# Minibinder substitutions against a DUF190 domain

The target is a DUF190 domain-containing protein from Candidatus Altarchaeales.

Target sequence: MEINSKETGTLIAFKLKKEVKSTERTRFFRKLYGCTDKSYYGKYTYKRKGILDDISHRVLIRAVIIVREEDAKELIDFLSDKAEVYVRKVILEEEDNAISEQKE

Starting minibinder: QSPQEKMLKIIEDDIADELEEDPELKELFQRVSRLFRRVERRSPKLADEGFVYFLRVLNREQRGGVEGMKRAFRRIIEEYERILAQ

Here is the predicted structure of the unmutated complex.
């Protein structure tokens, strides 16, 4: 089903640069998506927030994220340090409504 | 290298483990890649739109793991073949 655009967003795809090492890759994704930490005993789990927790977004696959147009610069700036970034405009679909409705 | 080819590399990198472990998935991805390049040569705009559609189908199906990915790849192959038949 094609839905004519009522609203647009920004699709951001990224690929980590060749020189990024495995440990840097892990840290990058933790900063981007957040992570769950465990205590020494495994009794506690803590969510560490990533940058995306403060941005309305939808993840299509790990390396491809849709955001609101006004939020795109912030995400691109974060990604550009370690990644090549590819950006395009997309029509927001019904399943992207978390992006459209988020006002917090 | 076109923006769409770079995005195919992004997908390939993201699912590299699954591609290595399942020969059928790998063959389907290679077929998607070949068809995508043919569509791109005819119309970069159609390729770009079809690629966004592909990403959304993949997103919807990937929770089924490798078998979900295979369904997504088969659906995209059908769509690309339909475009090329026009």
């Amino acid at each position: 089903m094609e839905i004519n655009s009522k609203e647009t967003g920004t699709l951001i795809a990224f690929k980590l640069k060749k020189e990024v090492k495995s440990t840097e890759r892990t840290r990058f994704f933790r900063k981007l998506y957040g992570c769950t930490d465990k205590s020494y005993y495994g009794k506690y789990t803590y969510k560490r927030k990533g940058i995306l927790d403060d941005i309305s977004h939808r993840v299509l696959i790990r390396a491809v994220i849709i955001v609101r147009e006004e939020d795109a610069k912030e995400l691109i700036d974060f990604l550009s340090d370690k990644a090549e970034v590819y950006v395009r405009k997309v029509i927001l679909e019904e399943e992207d409504n978390a992006i459209s409705e988020q006002k917090e | 290298q076109s923006p769409q080819e770079k995005m195919l590399k992004i997908i390939e990198d993201d699912i590299a483990d699954e591609l290595e472990e399942d020969p059928e998935l790998k063959e389907l991805f290679q077929r998607v890649s070949r068809l995508f390049r043919r569509v791109e040569r005819r119309s970069p705009k159609l390729a770009d739109e079809g690629f966004v559609y592909f990403l959304r189908v993949l997103n919807r199906e990937q929770r089924g793991g490798v078998e979900g990915m295979k369904r997504a790849f088969r659906r995209i192959i059908e769509e690309y073949e339909r475009i090329l038949a026009q």

All structures and binding effects described here are computed predictions, not laboratory measurements.

## Arg56 to Gln

The first mutant changes Arg56, in the binder's third helix, to Gln. The arginine lies against the target's Glu93 and forms salt bridges with Glu93, Glu95 and Asp96, an acidic stretch of loop.

Against the starting design, Gln56 likely loses on binding by a wide margin. The mutant cannot be placed on the target with confidence. Glutamine is shorter and neutral, so the loop probably needs arginine's charge and reach. The starting sequence remains the working design.

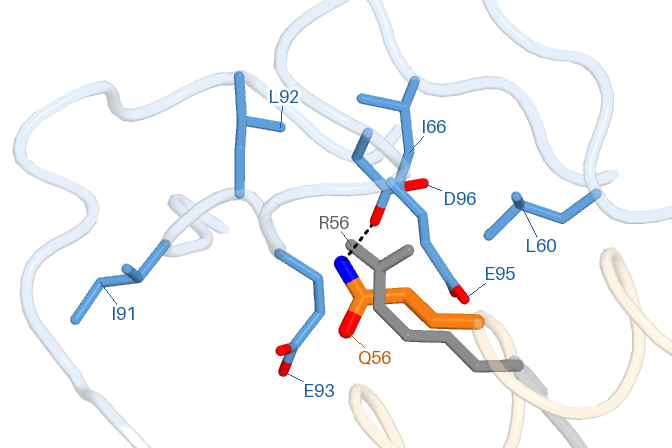
Arg56 to Gln near the target's Glu93, Glu95 and Asp96, with the old side chain in gray, the new one in orange and target residues in blue. In every panel, a dashed line is a polar contact in that particular model; the text follows the consensus of the predictions, so the two can differ.

## Asn59 to Leu

One turn further along, binder Asn59 becomes Leu. The asparagine hydrogen-bonds to the target's Arg58 and to the backbone of Val59 and Leu60, and it rests against Leu60.

The takeaway for Leu59 is that predicted binding deteriorates sharply. No reliable bound arrangement emerges. Leucine is similar in size but cannot hydrogen-bond through its side chain, which presumably leaves the polar groups of this target strand without a partner.

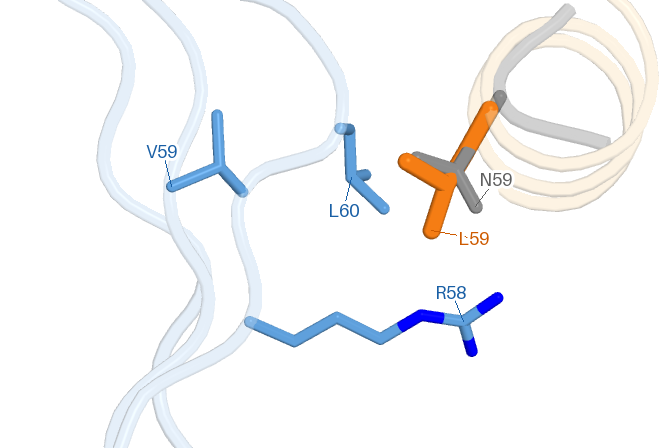
Asn59 to Leu beside the target's Arg58, Val59 and Leu60.

## Asp14 to Trp

Asp14, in the binder's first helix, is replaced with Trp. The aspartate touches the target's Ile61 and forms a salt bridge with Arg62.

One would expect the Trp14 mutant to bind more weakly than the working design. The indole ring lies against Arg62, but the salt bridge and the Ile61 contact are gone. A large aromatic surface apparently does not make up for them.

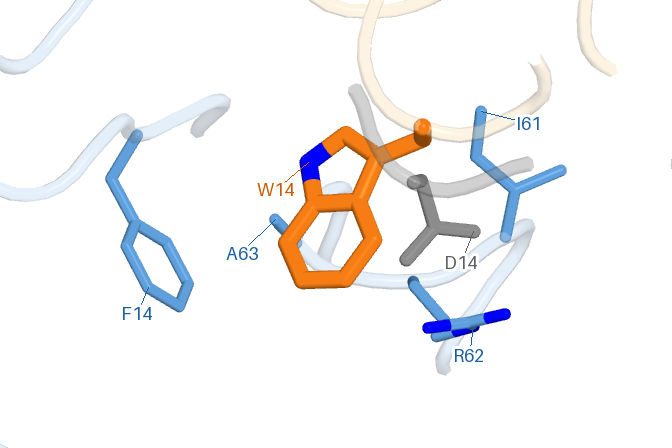
Asp14 to Trp near the target's Ile61 and Arg62.

## Val52 to Ser

This substitution puts Ser in place of Val52, a third-helix residue that packs against Val90 on a target strand.

The complex with the Ser52 mutant is predicted to be less tight than that of the working design. Serine makes no lasting contact with the target, and binder Arg56 also loses its salt bridge to Glu95. The valine's hydrophobic contact may help hold the helix where the arginine can reach the acidic loop.

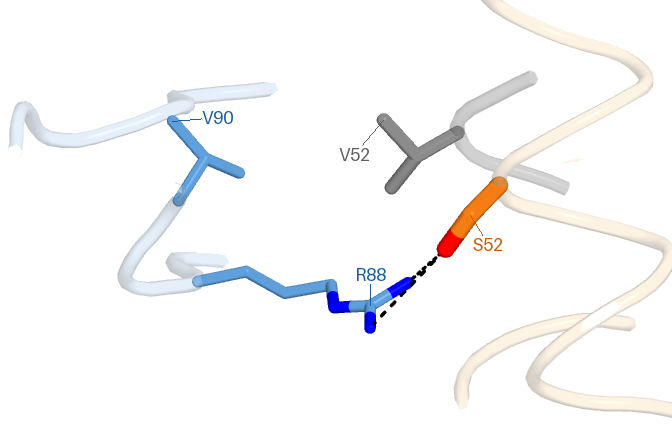
Val52 to Ser near the target's Arg88 and Val90.

## Glu49 to Leu

Glu49, also in the binder's third helix, becomes Leu. The glutamate has no consistent contact with the target.

With Leu49, predicted binding stays about where it is. Leucine finds no partner either, so the position seems to lie outside the interface. The working design keeps Glu49.

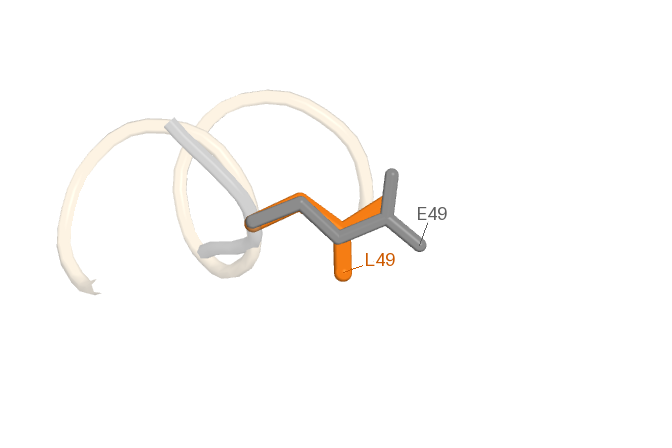
Glu49 to Leu, with no target residue near enough to be shown.

## Lys6 to Ser and Ile11 to Thr

This mutant changes Lys6 to Ser and Ile11 to Thr, both in the binder's first helix. Lys6 rests on the target's Tyr86, and Ile11 on Ile61.

Against the working design, the pair likely wins on binding. Ser6 keeps the Tyr86 contact and adds a hydrogen bond to it, while Thr11 only grazes Ile61. The new bond could help, as could removing a positive charge near the target's Lys15, but neither substitution is tested alone. Both enter the working design.

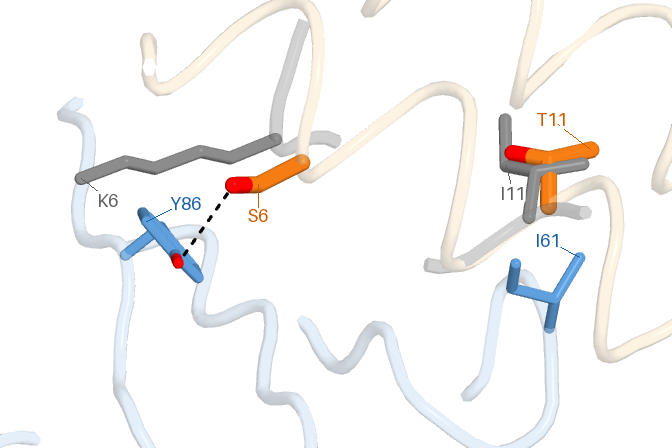
Lys6 to Ser and Ile11 to Thr, with the target's Tyr86 and Ile61.

## Ile10 to Met

Ile10, between those first-helix positions, becomes Met. In the working design it sits against the target's Phe14, Lys15 and Tyr86.

For Met10, the upshot is that computed binding deteriorates greatly. Methionine contacts the target's Ala63 instead. Binder Ser6 loses its hydrogen bond and packing with Tyr86, and Asp14 leaves Ile61, although Pro3 now touches Tyr86. This suggests that compact, branched isoleucine seats the helix in a way a longer side chain cannot.

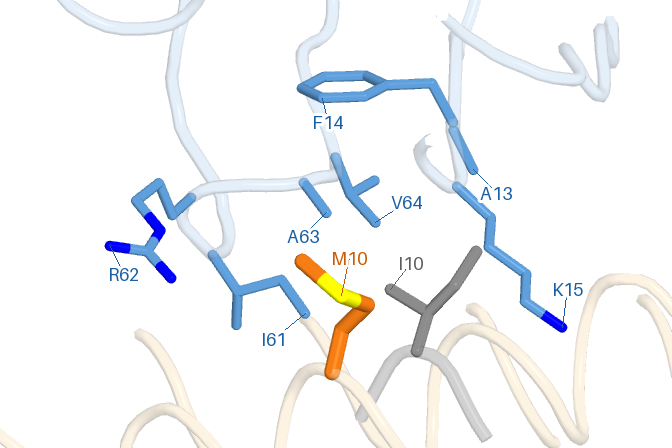
Ile10 to Met among the target's Phe14, Lys15, Ile61 and Ala63.

## Leu55 to Met and Asn59 to Asp

In the binder's third helix, Leu55 becomes Met and Asn59 becomes Asp. Leu55 packs against the target's Leu60 and Ile61, while Asn59 hydrogen-bonds to Arg58 and the neighboring backbone.

This mutant would be expected to hold the target more weakly than the working design does. Met55 keeps the leucine's contacts and also reaches Val64. Asp59 forms a salt bridge with Arg58 and still touches Leu60, but loses the backbone hydrogen bonds. Like leucine, aspartate lacks asparagine's side-chain hydrogen-bond donor. That is a plausible cause, though a cost from Met55 cannot be excluded.

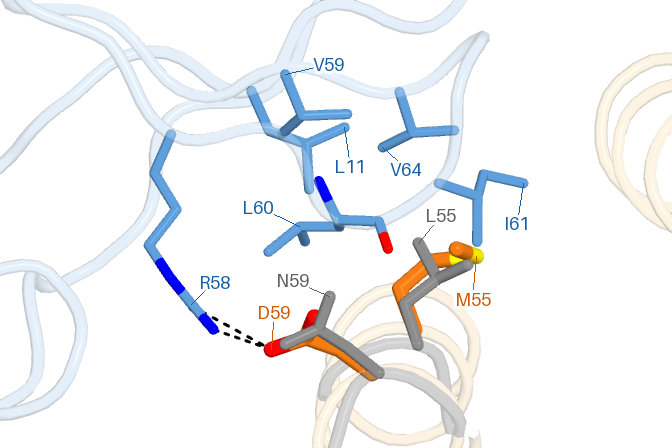
Leu55 to Met and Asn59 to Asp near the target's Arg58, Val59, Leu60, Ile61 and Val64.

## Asp48 to Gln and Arg60 to Asn

Here the third-helix residues Asp48 and Arg60 become Gln and Asn, respectively. Asp48 forms a salt bridge with the target's Arg88, and Arg60 does the same with Glu93 and Glu95.

The modelled complex binds less tightly than the working design's. Gln48 still lies against Arg88 but has no charge to pair with it, and Asn60 only brushes the target's Arg58 and Glu95. The lost salt bridges probably explain the decline, with each position's share unknown.

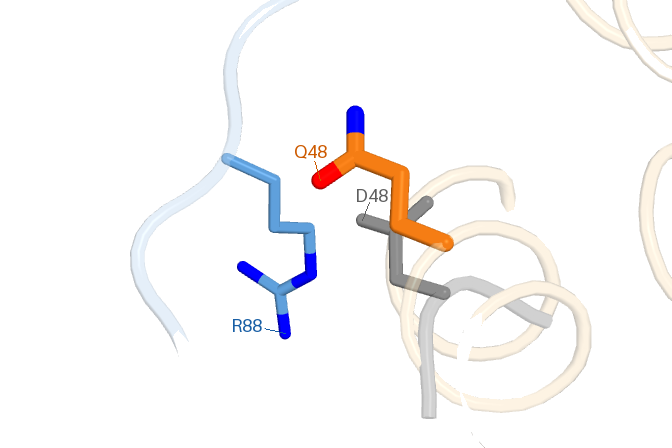
Asp48 to Gln beside the target's Arg88.

## Leu55 to Asp

Binder Leu55, which lies against the target's Leu60 and Ile61, is replaced with Asp.

With Asp55, predicted binding goes down steeply. The mutant has no dependable position on the target. A carboxylate pressed against these hydrophobic side chains would give up its water with no opposite charge to compensate, which is the likely problem.

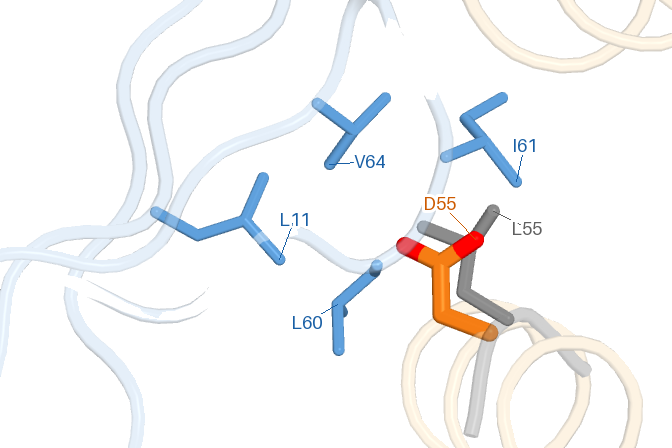
Leu55 to Asp, overlaid on the earlier design's pose, near the target's Leu11, Leu60, Ile61 and Val64.

## Arg60 to Gln

This mutant changes only binder Arg60, the salt-bridge partner of the target's Glu93 and Glu95, to Gln.

Compared with the working design, Gln60 likely loses on binding. It makes only a glancing contact with Glu95, and the salt bridges disappear. Arg60 therefore seems to matter in its own right, though the predicted cost is smaller than for the same substitution at Arg56.

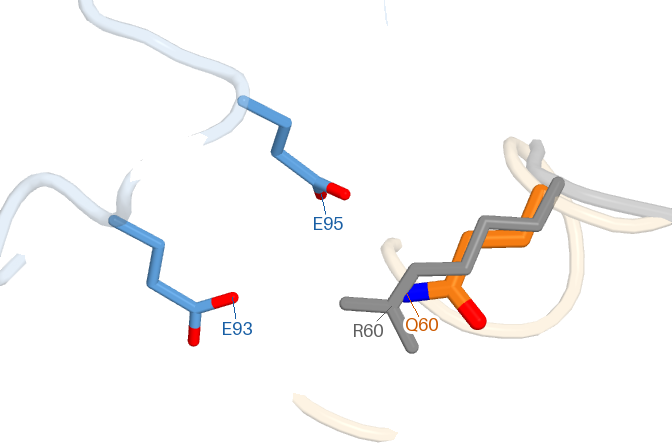
Arg60 to Gln near the target's Glu93 and Glu95.

## Ile10 to Met and Arg56 to Asn

Binder Ile10 becomes Met and Arg56 becomes Asn. The isoleucine contacts the target's Phe14, Lys15 and Tyr86. The arginine pairs with Glu93, Glu95 and Asp96, while sitting close to the target's similarly charged Arg58.

The takeaway for this pair is that predicted binding deteriorates severely. No convincing complex is found. Met10 is already costly alone, so the effect of Asn56 cannot be separated, although, like glutamine, it has no charge to offer the acidic loop.

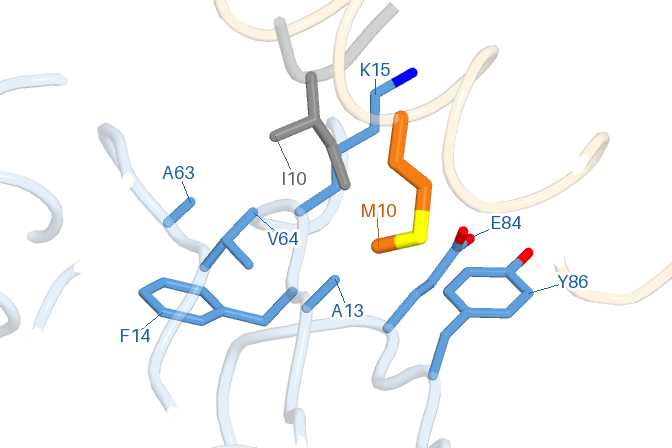
Ile10 to Met near the target's Phe14, Lys15, Ala63 and Tyr86.

## Ile10 to Tyr and Arg60 to His

This mutant replaces binder Ile10 with Tyr and Arg60 with His. Ile10 lies on the target's Phe14, Lys15 and Tyr86, and Arg60 bridges to Glu93 and Glu95.

One would expect it to bind far more weakly than the working design. Tyr10 turns to the target's Ala63 and hydrogen-bonds to Arg62, while His60 offers a hydrogen bond to Glu95 in place of the salt bridges. As with Met10, binder Ser6 parts from Tyr86 and Asp14 from Ile61. The repeated pattern suggests that longer side chains at position 10 displace the first helix, though His60 may add to the loss.

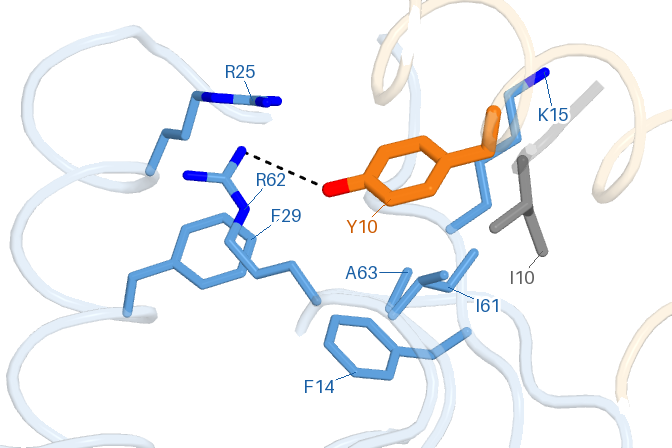
Ile10 to Tyr near the target's Phe14, Lys15, Arg62 and Ala63.

## Ser6 to Met

Binder Ser6, which touches and hydrogen-bonds to the target's Tyr86, becomes Met.

The complex with the Met6 mutant is predicted to be tighter than that of the working design. Methionine gives up the hydrogen bond but stretches across the target's Phe14, Lys15, Glu84, Val85 and Tyr86. Binder Pro3 and Met7 also meet Tyr86, and Asp13 gains a salt bridge with the target's Lys15. A long, uncharged side chain appears to cover these strands better than serine, without lysine's positive charge. Met6 is carried forward.

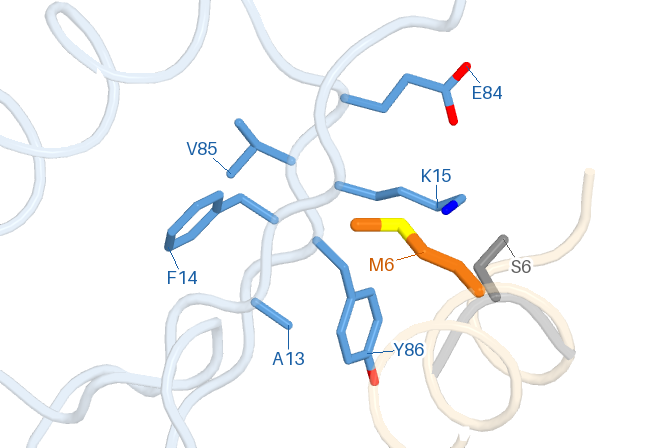
Ser6 to Met with the target's Phe14, Lys15, Glu84, Val85 and Tyr86.

## Leu55 to Phe

Binder Leu55 becomes Phe. In the current working design, the leucine contacts the target's Leu60, Ile61 and Val64.

With Phe55, predicted binding goes up. The ring sits on Ile61 and Val64 and no longer touches Leu60. Binder Ile10 now also reaches Ile61 and Val64, and Asp48 forms its salt bridge with Arg88 again. Meanwhile, Met6 lets go of the target's Glu84 and Val85, and Met7 of Ala13. The larger hydrophobic side chain probably fills this patch better and lets both helices settle around it. Phe55 joins the working design.

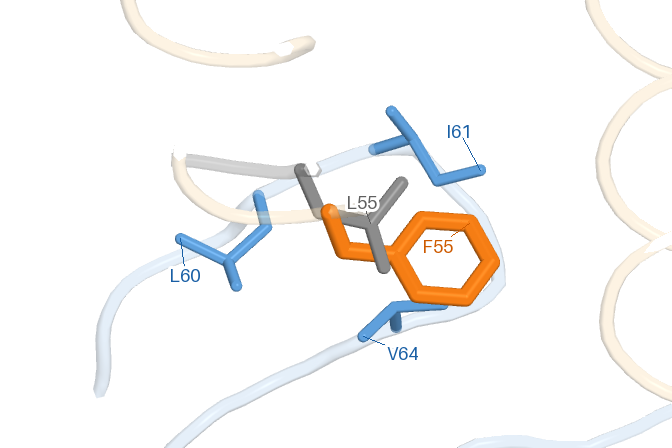
Leu55 to Phe beside the target's Leu60, Ile61 and Val64.

## Phe51 to Pro and Arg60 to Lys

In the binder's third helix, Phe51 becomes Pro and Arg60 becomes Lys. Phe51 packs against the target's Leu11, Ala13 and Tyr86, and Arg60 pairs with Glu93 and Glu95.

Against the working design, this mutant likely loses on binding, and heavily. Pro51 has no stable target contact, and Lys60 scarcely reaches Glu95 despite its charge. Binder Met6 comes away from the target's Phe14 and Lys15, and Lys9 from Lys15, although Asp14 gains a salt bridge with Arg62 and Leu58 touches Ile61. Proline removes an aromatic anchor and may distort the helix, but the decline cannot be assigned to it alone.

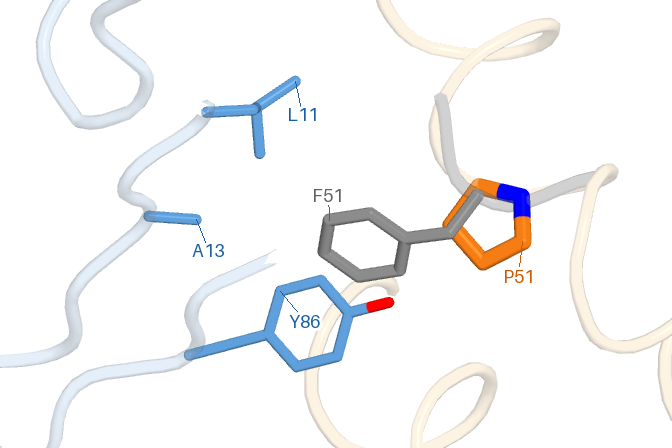
Phe51 to Pro near the target's Leu11, Ala13 and Tyr86.

## Final design

The best design overall carries Lys6 to Met, Ile11 to Thr and Leu55 to Phe. It is predicted to bind far better than the starting design, with a confidently modelled interface.

Final sequence: QSPQEMMLKITEDDIADELEEDPELKELFQRVSRLFRRVERRSPKLADEGFVYFFRVLNREQRGGVEGMKRAFRRIIEEYERILAQ

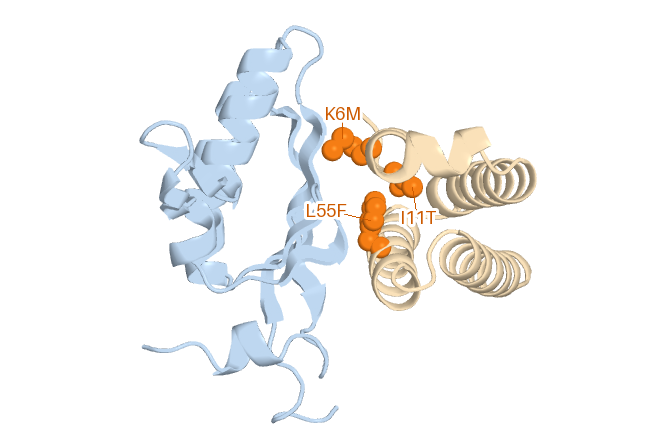
The final complex, with the target in pale blue, the binder in pale orange and side chains that differ from the start as orange spheres.

## What the target wants from a binder

The predictions favor hydrophobic coverage of the target's strands. Binder Phe51 and Val52 cover Leu11, Ala13, Tyr86 and Val90, while Phe55 suits Ile61 and Val64. On the first helix, position 6 does best with long, uncharged methionine over the target's Phe14 and Lys15, and position 10 with compact isoleucine.

Around this core, they favor specific polar partners. Binder Arg56 and Arg60 meet the target's acidic loop of Glu93, Glu95 and Asp96, and Asn59 hydrogen-bonds to the backbone of Val59 and Leu60. Binder Asp48 complements the target's Arg88, though it is never tested alone, and aspartate is preferred to tryptophan at position 14.

They disfavor neutralizing either arginine, losing the amide at position 59, lengthening the side chain at 10, and placing serine at 52 or aspartate at 55. Proline at 51 is suspect as well. Extra hydrophobicity at position 49, which does not reach the target, brings no predicted benefit.